# A binder on the strand and helices of a helix-turn-helix protein

## The site

Near the end of the target's pairing strand stands a tyrosine, a broad aromatic ring with a hydroxyl at its tip, and several binder side chains gather around it. The target is the helix-turn-helix type 11 domain-containing protein from Bacteroidales bacterium Barb6, and the binder is a 73-residue minibinder. Every structure and every binding effect described here is computed; none has been measured.

Target sequence: MKLLEKLERMHRIHKLIKLEATGTPEEFAERLNLKRRQVYNILNELRDIGADIQYNTVSRTYYYKNDFDMEIRIGKYSR

Starting binder sequence: QEISIEWIPDGAEVVKITVSDQNKTLTVTAYVTSEDEDTLHLVFEMLFRIIRDFNKNGGGVKRFTFTFEFLED

Predicted complex (target, then binder):
Amino acid sequence: MKLLEKLERMHRIHKLIKLEATGTPEEFAERLNLKRRQVYNILNELRDIGADIQYNTVSRTYYYKNDFDMEIRIGKYSR
Amino acid sequence: QEISIEWIPDGAEVVKITVSDQNKTLTVTAYVTSEDEDTLHLVFEMLFRIIRDFNKNGGGVKRFTFTFEFLED
Repeated sequence: MKLLEKLERMHRIHKLIKLEATGTPEEFAERLNLKRRQVYNILNELRDIGADIQYNTVSRTYYYKNDFDMEIRIGKYSR
Repeated sequence: QEISIEWIPDGAEVVKITVSDQNKTLTVTAYVTSEDEDTLHLVFEMLFRIIRDFNKNGGGVKRFTFTFEFLED
């Protein structure tokens, strides 16, 4: 798997959690076209760097309980 | 505060990694000369570990920026 594909996947997961727009765990994985294990692995990576990810059963979404945010930048440099 | 870490892993051609902690954002930047996928995955894992270790030491930062800078000819 290319690194850029992993970063795009991680970024998309992050944005949906931040927007509180994931749906249930099953719906989230289906929307992403991923297996549930793949989604759980990325959630755990986000937790490892400080995200407090919880699930709200009433609104049926993952969300960040803390003020977690992340950004990925790609650039070029000359020498 | 900006901290620069320079190392070249086994043929991977990573020139430098910089770490910046400003405005409650931790930015980790890798300057790379190679587009080899194994090298890029190794670099990502190193940046990820730096952020994890920073938070483990009580840094309290909740905003993170991963930056990859590729050498242009």

That tyrosine is the target's Y77. The binder's strand 4 runs alongside the target strand from D69 to Y77, joined to it by backbone hydrogen bonds. Binder residues 64, 66, 68 and 70 turn one way, towards the target's greasy residues. Residues 65, 67, 69 and 71 turn the other way, along E71, R73, G75 and Y77. The binder's helix 1 lies over the target's helices, near L3, L7, M10, E45 and I49.

## Helix position 48 and strand position 69

The first mutant combines F48Y on helix 1 with E69D on strand 4. Predicted binding is greatly reduced, and the parent sequence stays. Y48 still touches the target's E45, D48 and I49 and even adds a hydrogen bond to D48. D69 keeps G75 and Y77 but loses the side-chain hydrogen bond to the backbone of K76, probably because aspartate is shorter. These contacts do not account for so large a drop.

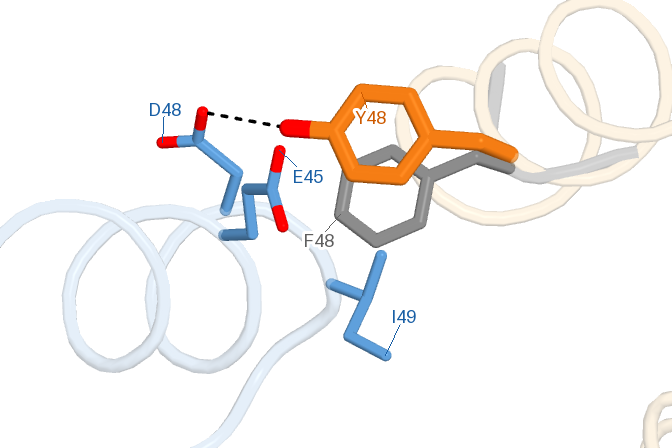
F48Y on the binder, with the old side chain in gray, the new one in orange and the target's E45, D48 and I49 in blue. Throughout, dashed lines are the polar contacts of just the one model drawn; the text counts only contacts that most of the models share.

The next mutant carries F66L and E69L, both on strand 4. Predicted binding is improved, and this pair becomes the parent sequence. The binder's L66 exchanges a contact with the target's I49 for one with M70, while its backbone bonds hold. L69 stays on G75 and Y77 without the hydrogen bond to K76, so losing that bond need not be costly. Leucine's greasy side chain may simply suit Y77's ring better than a charged one, though the two mutations cannot be separated.

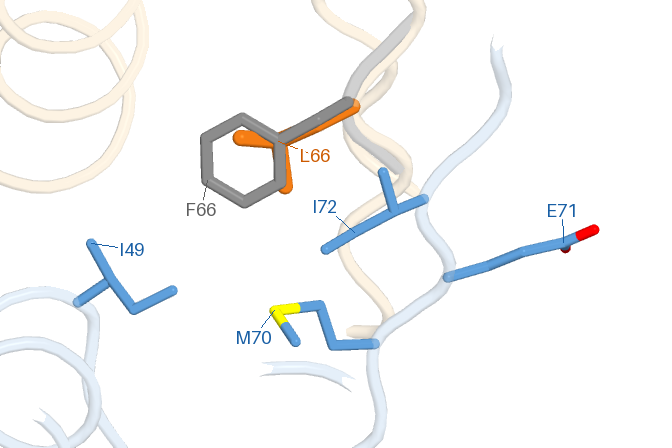
F66L on the binder, beside the target's I49, M70, E71 and I72.

## The binder's last contacts beside Y77

Another mutant joins E37F on helix 1 to E72Y, just past strand 4. Predicted binding is greatly reduced, so the parent sequence is kept. In the parent, the binder's E37 rests on the target's K2 and bonds to the backbone of L3, while E72 lies against K76 and pairs with Y77 through its backbone. The model places neither new side chain reliably. One plausible cost is the loss of two negative charges near the lysines K2 and K76.

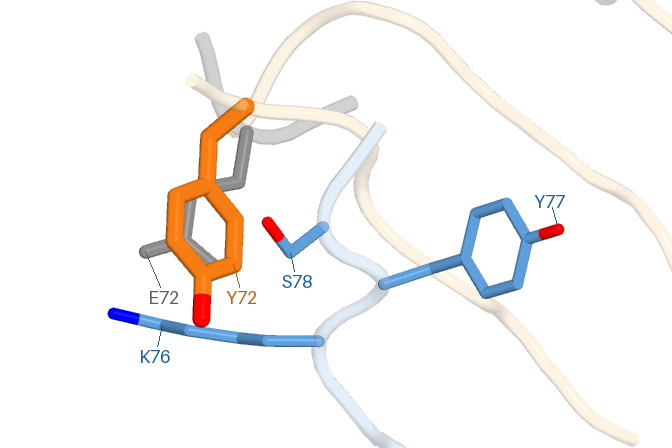
E72Y on the binder, beside the target's K76, Y77 and S78.

Position 72 changes again in a mutant with Y31L on strand 3 and E72K. Predicted binding is greatly reduced, and the parent sequence stands. L31 still touches the target's Y77, and K72 keeps its backbone pairing there but leaves K76. Two lysines side by side should repel, which may be part of the cost; Y31L may contribute too.

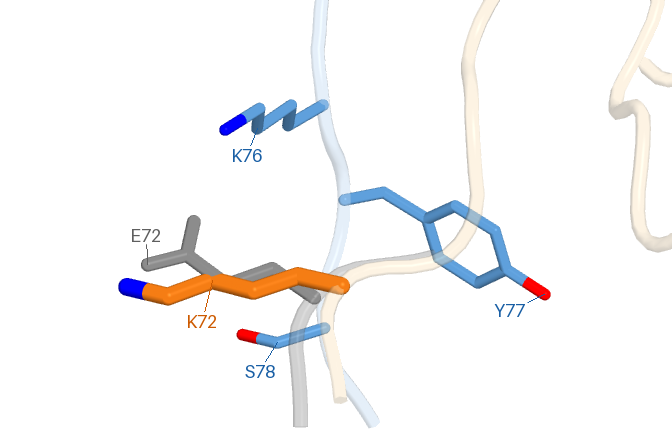
E72K on the binder, beside the target's K76, Y77 and S78.

## Helix 1 and the middle of strand 4

This mutant holds F48M on helix 1 and V61I in the loop before strand 4. Predicted binding is essentially unchanged, and the parent sequence stays. M48 keeps the target's E45 and I49 but gives up M10, and I61 loses V61's contact with D67. Methionine is also large and greasy, which probably lets it stand in for phenylalanine.

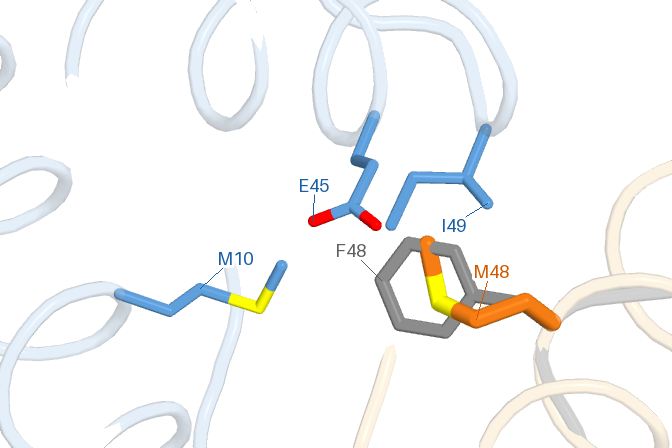
F48M on the binder, beside the target's M10, E45 and I49.

V32A on strand 3 and L66R on strand 4 come next. Predicted binding is greatly reduced, and the parent sequence is retained. In the parent, V32 makes only marginal contact with the target's Y77, while L66 sits against M70. Neither replacement is positioned with confidence, so there are no new contacts to read. Arginine's charge is probably unwelcome beside a greasy methionine.

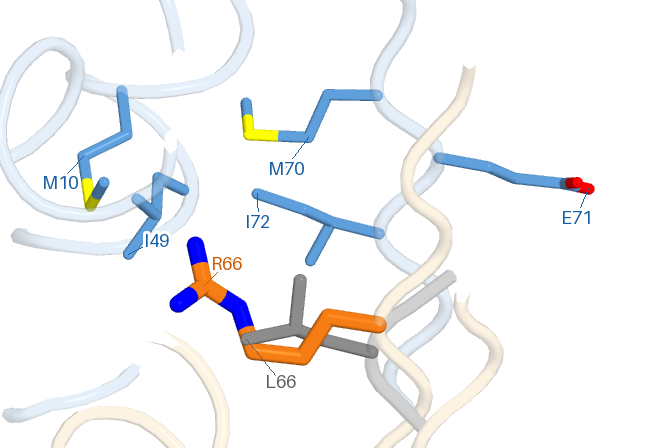
L66R on the binder, beside the target's M10, I49, M70, E71 and I72.

On helix 1, a mutant pairs H41S with F44L. Predicted binding is reduced, and the parent sequence remains. S41 has no lasting contact with the target, whereas H41 bonds to the backbone of M1 and touches L3. L44 keeps L3, K6 and L7 but not M10. Serine is probably too small to replace histidine here, although F44L may share the blame.

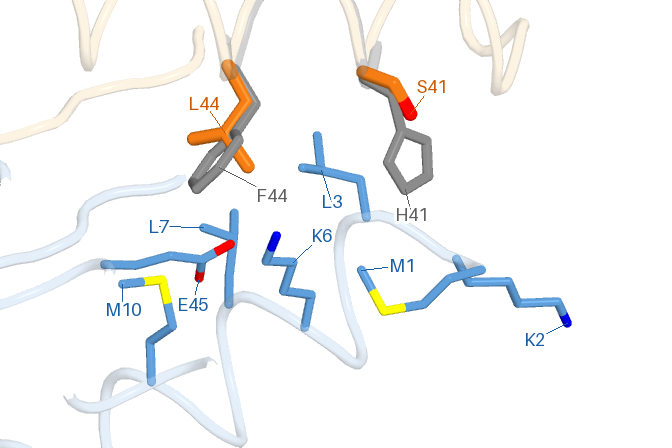
F44L and H41S on the binder, beside the target's M1, K2, L3, K6, L7, M10 and E45.

## Around the target's F68 and R73

Y31H on strand 3 is combined with F64L on strand 4. Predicted binding is reduced, and the parent sequence holds. H31 still meets the target's Y77. L64 trades the target's F68 for I49 and M70, keeping its backbone bonds to D69 and E71. Losing one aromatic ring against another may hurt, but the binder's H41 also loses its contacts with M1 and L3.

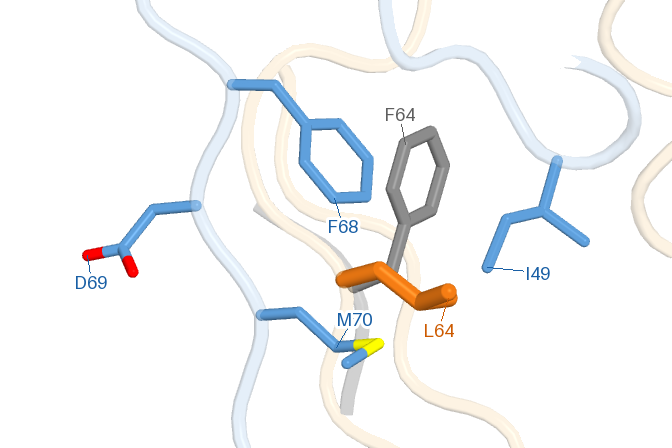
F64L on the binder, beside the target's I49, F68, D69 and M70.

The following mutant brings D21Q on strand 2 together with T65V on strand 4. Predicted binding is improved, and both mutations enter the parent sequence. Residue 21 has no steady target contact before or after. V65 touches the target's E71 as well as R73, and the neighboring R63 gains a salt bridge with E71. Valine's greasier surface may favor this packing, but the gain belongs to the pair.

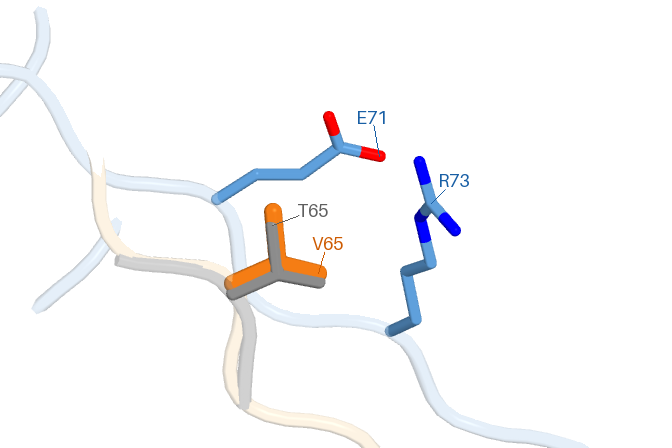
T65V on the binder, beside the target's E71 and R73.

## The greasy pocket of L3, L7 and I74

F48M returns, now with F68L on strand 4. Predicted binding is essentially unchanged, so the parent sequence stays. As before, M48 loses the target's M10. The binder's L68 loses L3 and L7 but keeps I74 and its backbone bonds to R73 and G75. Leucine, though smaller than phenylalanine, remains greasy, which probably softens the loss.

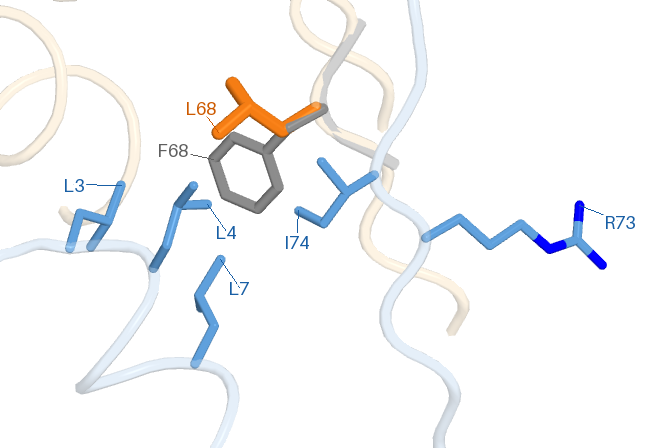
F68L on the binder, beside the target's L3, L4, L7, R73 and I74.

F68L appears again, this time with Q22D on strand 2. Predicted binding is reduced, and the parent sequence is kept. L68 makes the same contacts as in the previous mutant, and residue 22 touches nothing on the target in either form. The binder's E13 even gains a hydrogen bond to Y77. The contacts do not explain the difference; the added negative charge is one possibility.

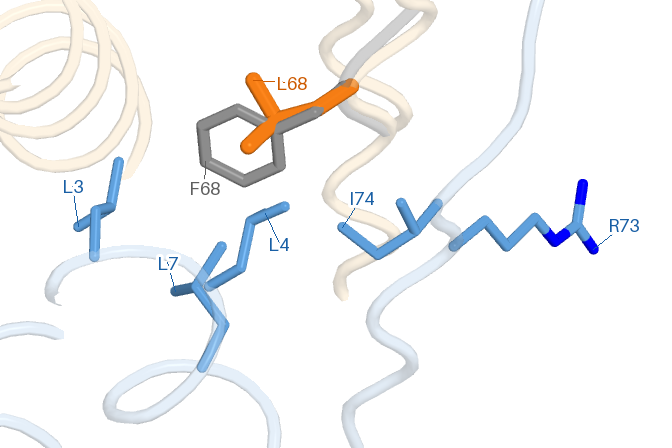
F68L on the binder with Q22D elsewhere, beside the target's L3, L4, L7, R73 and I74.

## Helix 1 over L3 and M10

F44Y on helix 1 goes with R63K on strand 4. Predicted binding is essentially unchanged, and the parent sequence remains. Y44 gives up the target's M10 but adds a hydrogen bond to E45. K63 keeps the salt bridge with E71 while losing the one with D69. Both replacements preserve the main character of the side chain, an aromatic ring and a positive charge, which probably explains the tolerance.

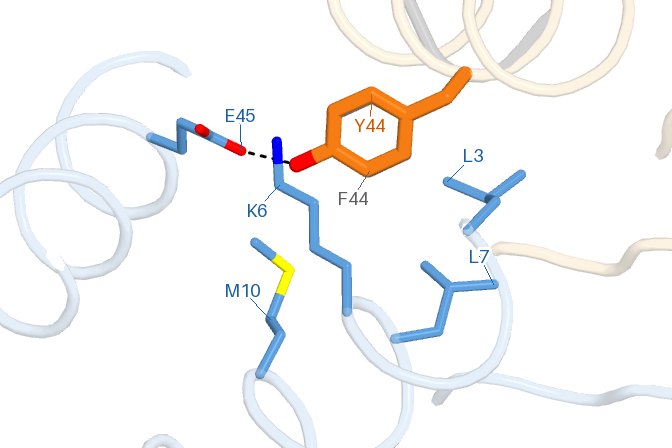
F44Y on the binder, beside the target's L3, K6, L7, M10 and E45.

F44Y is also tried with L42K, on the same helix. Predicted binding again holds level, and the parent sequence stays. Y44 repeats its exchange of M10 for a hydrogen bond to the target's E45. Residue 42 has no steady target contact as leucine or lysine, so its change probably matters little to the interface.

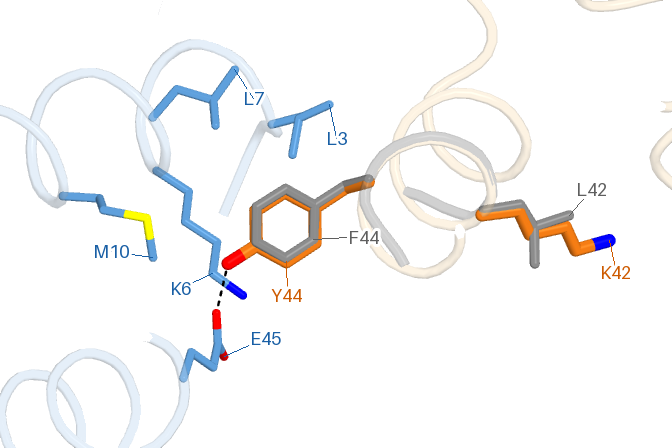
F44Y and L42K on the binder, beside the target's L3, K6, L7, M10 and E45.

V32L on strand 3 and L40S on helix 1 form the next mutant. Predicted binding is reduced, and the parent sequence is unchanged. L32 gains a backbone hydrogen bond to the target's Y77, and S40 still touches L3. However, the binder's E37 and H41 lose their hydrogen bonds to the backbones of L3 and M1. Small, polar serine is probably a poorer partner for L3 than leucine.

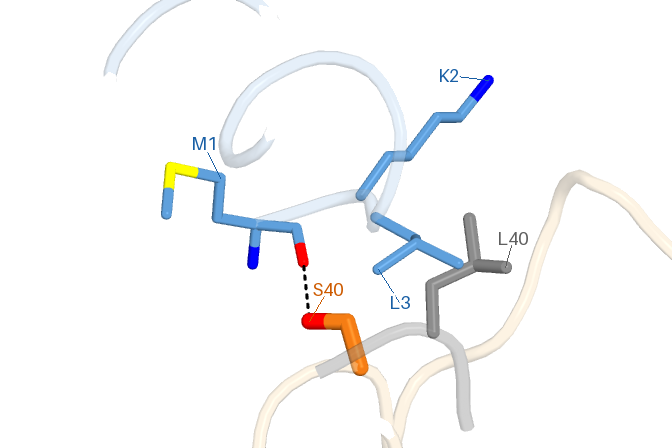
L40S on the binder, with the old binder laid onto the new pose, beside the target's M1, K2 and L3.

## Along strand 4 and back to the helix

K62R, in the loop before strand 4, accompanies F70N on the strand. Predicted binding is reduced, and the parent sequence stays. R62 still touches the target's D67 but loses the salt bridge. N70 keeps its backbone bonds to G75 and Y77 yet no longer reaches I74. A polar asparagine probably cannot replace phenylalanine's greasy packing there.

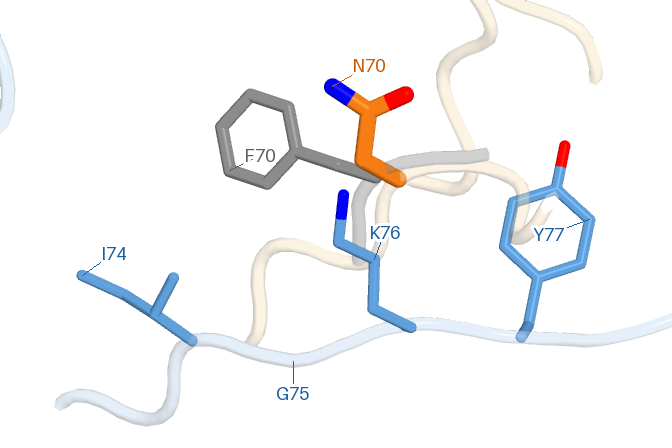
F70N on the binder, beside the target's I74, G75, K76 and Y77.

F48M and R63K are then put together. Predicted binding is essentially unchanged, and the parent sequence is kept. M48 again loses the target's M10, while K63 keeps its salt bridge with E71, loses the one with D69 and adds contact with M70. Keeping a positive charge near the two acids is probably what matters at position 63.

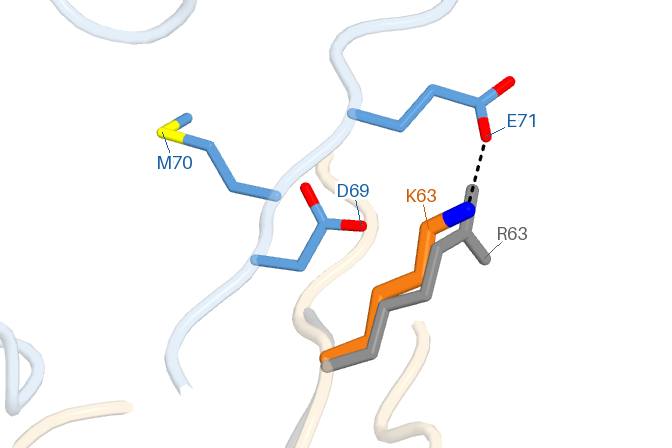
R63K on the binder, beside the target's D69, M70 and E71.

I51Y on helix 1 is joined to L69M on strand 4. Predicted binding is reduced, and the parent sequence remains. Y51 stays on the target's I49, and M69 adds K76 to G75 and Y77, so the mutated positions themselves show no loss. Elsewhere, the binder's F64 leaves the target's F68. Tyrosine's extra bulk may disturb the packing, but that is only a guess.

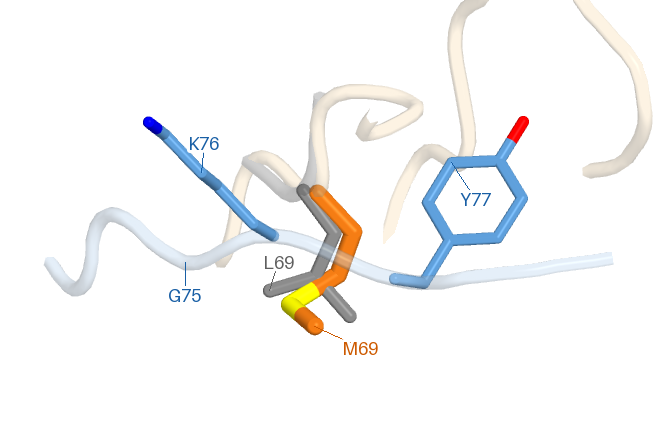
L69M on the binder, beside the target's G75, K76 and Y77.

F68S and L71A both shorten side chains on strand 4. Predicted binding is greatly reduced, and the parent sequence stands. S68 keeps only its backbone bonds to R73 and G75, losing the target's L3, L7 and I74. A71 stays on Y77 but loses R79. Serine is probably too small and polar to fill the pocket.

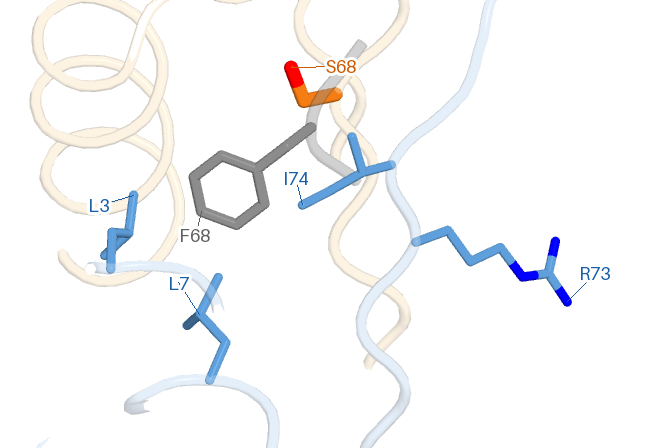
F68S on the binder, beside the target's L3, L7, R73 and I74.

F48Y comes back with L71F on strand 4. Predicted binding is reduced, and the parent sequence stays. Y48 gains a hydrogen bond to the target's D48 and loses M10; F71 keeps Y77 and R79 and adds S78. Since F48M also gives up M10 without a predicted penalty, that loss is a weak explanation. Tyrosine's hydroxyl may be what sits badly here.

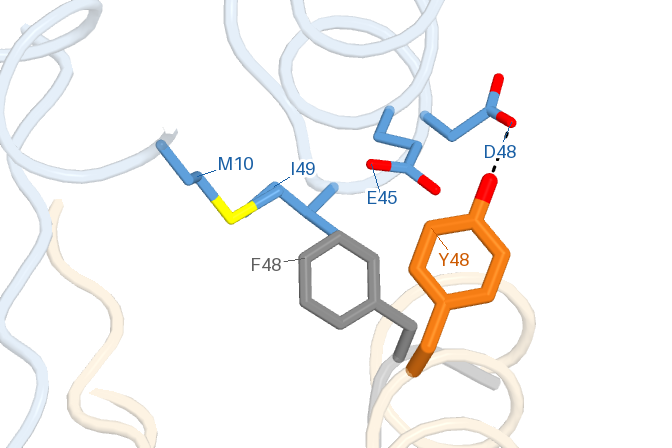
F48Y on the binder, beside the target's M10, E45, D48 and I49.

The best design is therefore the starting sequence with D21Q, T65V, F66L and E69L, and its predicted binding is improved over the start.

Final binder sequence: QEISIEWIPDGAEVVKITVSQQNKTLTVTAYVTSEDEDTLHLVFEMLFRIIRDFNKNGGGVKRFVLTFLFLED

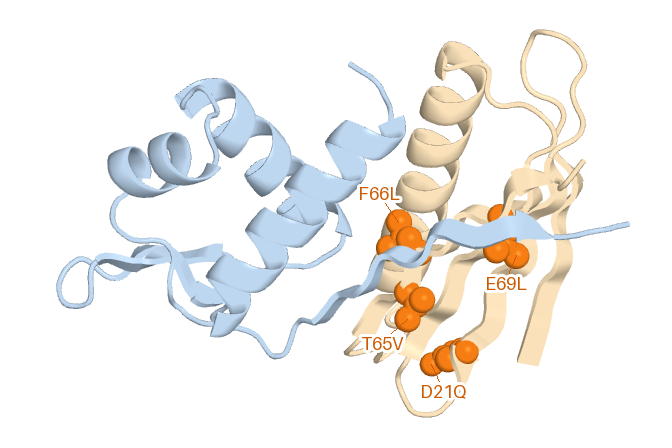
The whole final complex, with the target in pale blue, the binder in pale orange and the side chains that differ from the start as orange spheres.

## What this target wants from a binder

The predictions favor a strand paired with the target from D69 to Y77, but pairing alone is not enough: S68 and N70 keep their backbone bonds in mutants that still lose ground. Towards L3, L7 and I74, the binder wants large greasy side chains at 68 and 70. Phenylalanine is the safest choice at 68, where leucine gives mixed results. Leucine at 66 and 69 and valine at 65 belong to the improved pairs, though their separate contributions are unknown.

On helix 1, position 48 accepts phenylalanine or methionine, while tyrosine appears only in weaker pairs. Position 44 accepts phenylalanine or tyrosine. H41 and L40 look worth keeping near M1 and L3, with the caution that each was changed alongside another residue.

Charge should complement the target: arginine or lysine at 63 near D69 and E71, and glutamate at 72 beside K76. The things to avoid are small or polar side chains in the greasy pocket, arginine at 66 and a positive charge next to K76. Each warning rests on paired mutations, so single changes would be the natural next test.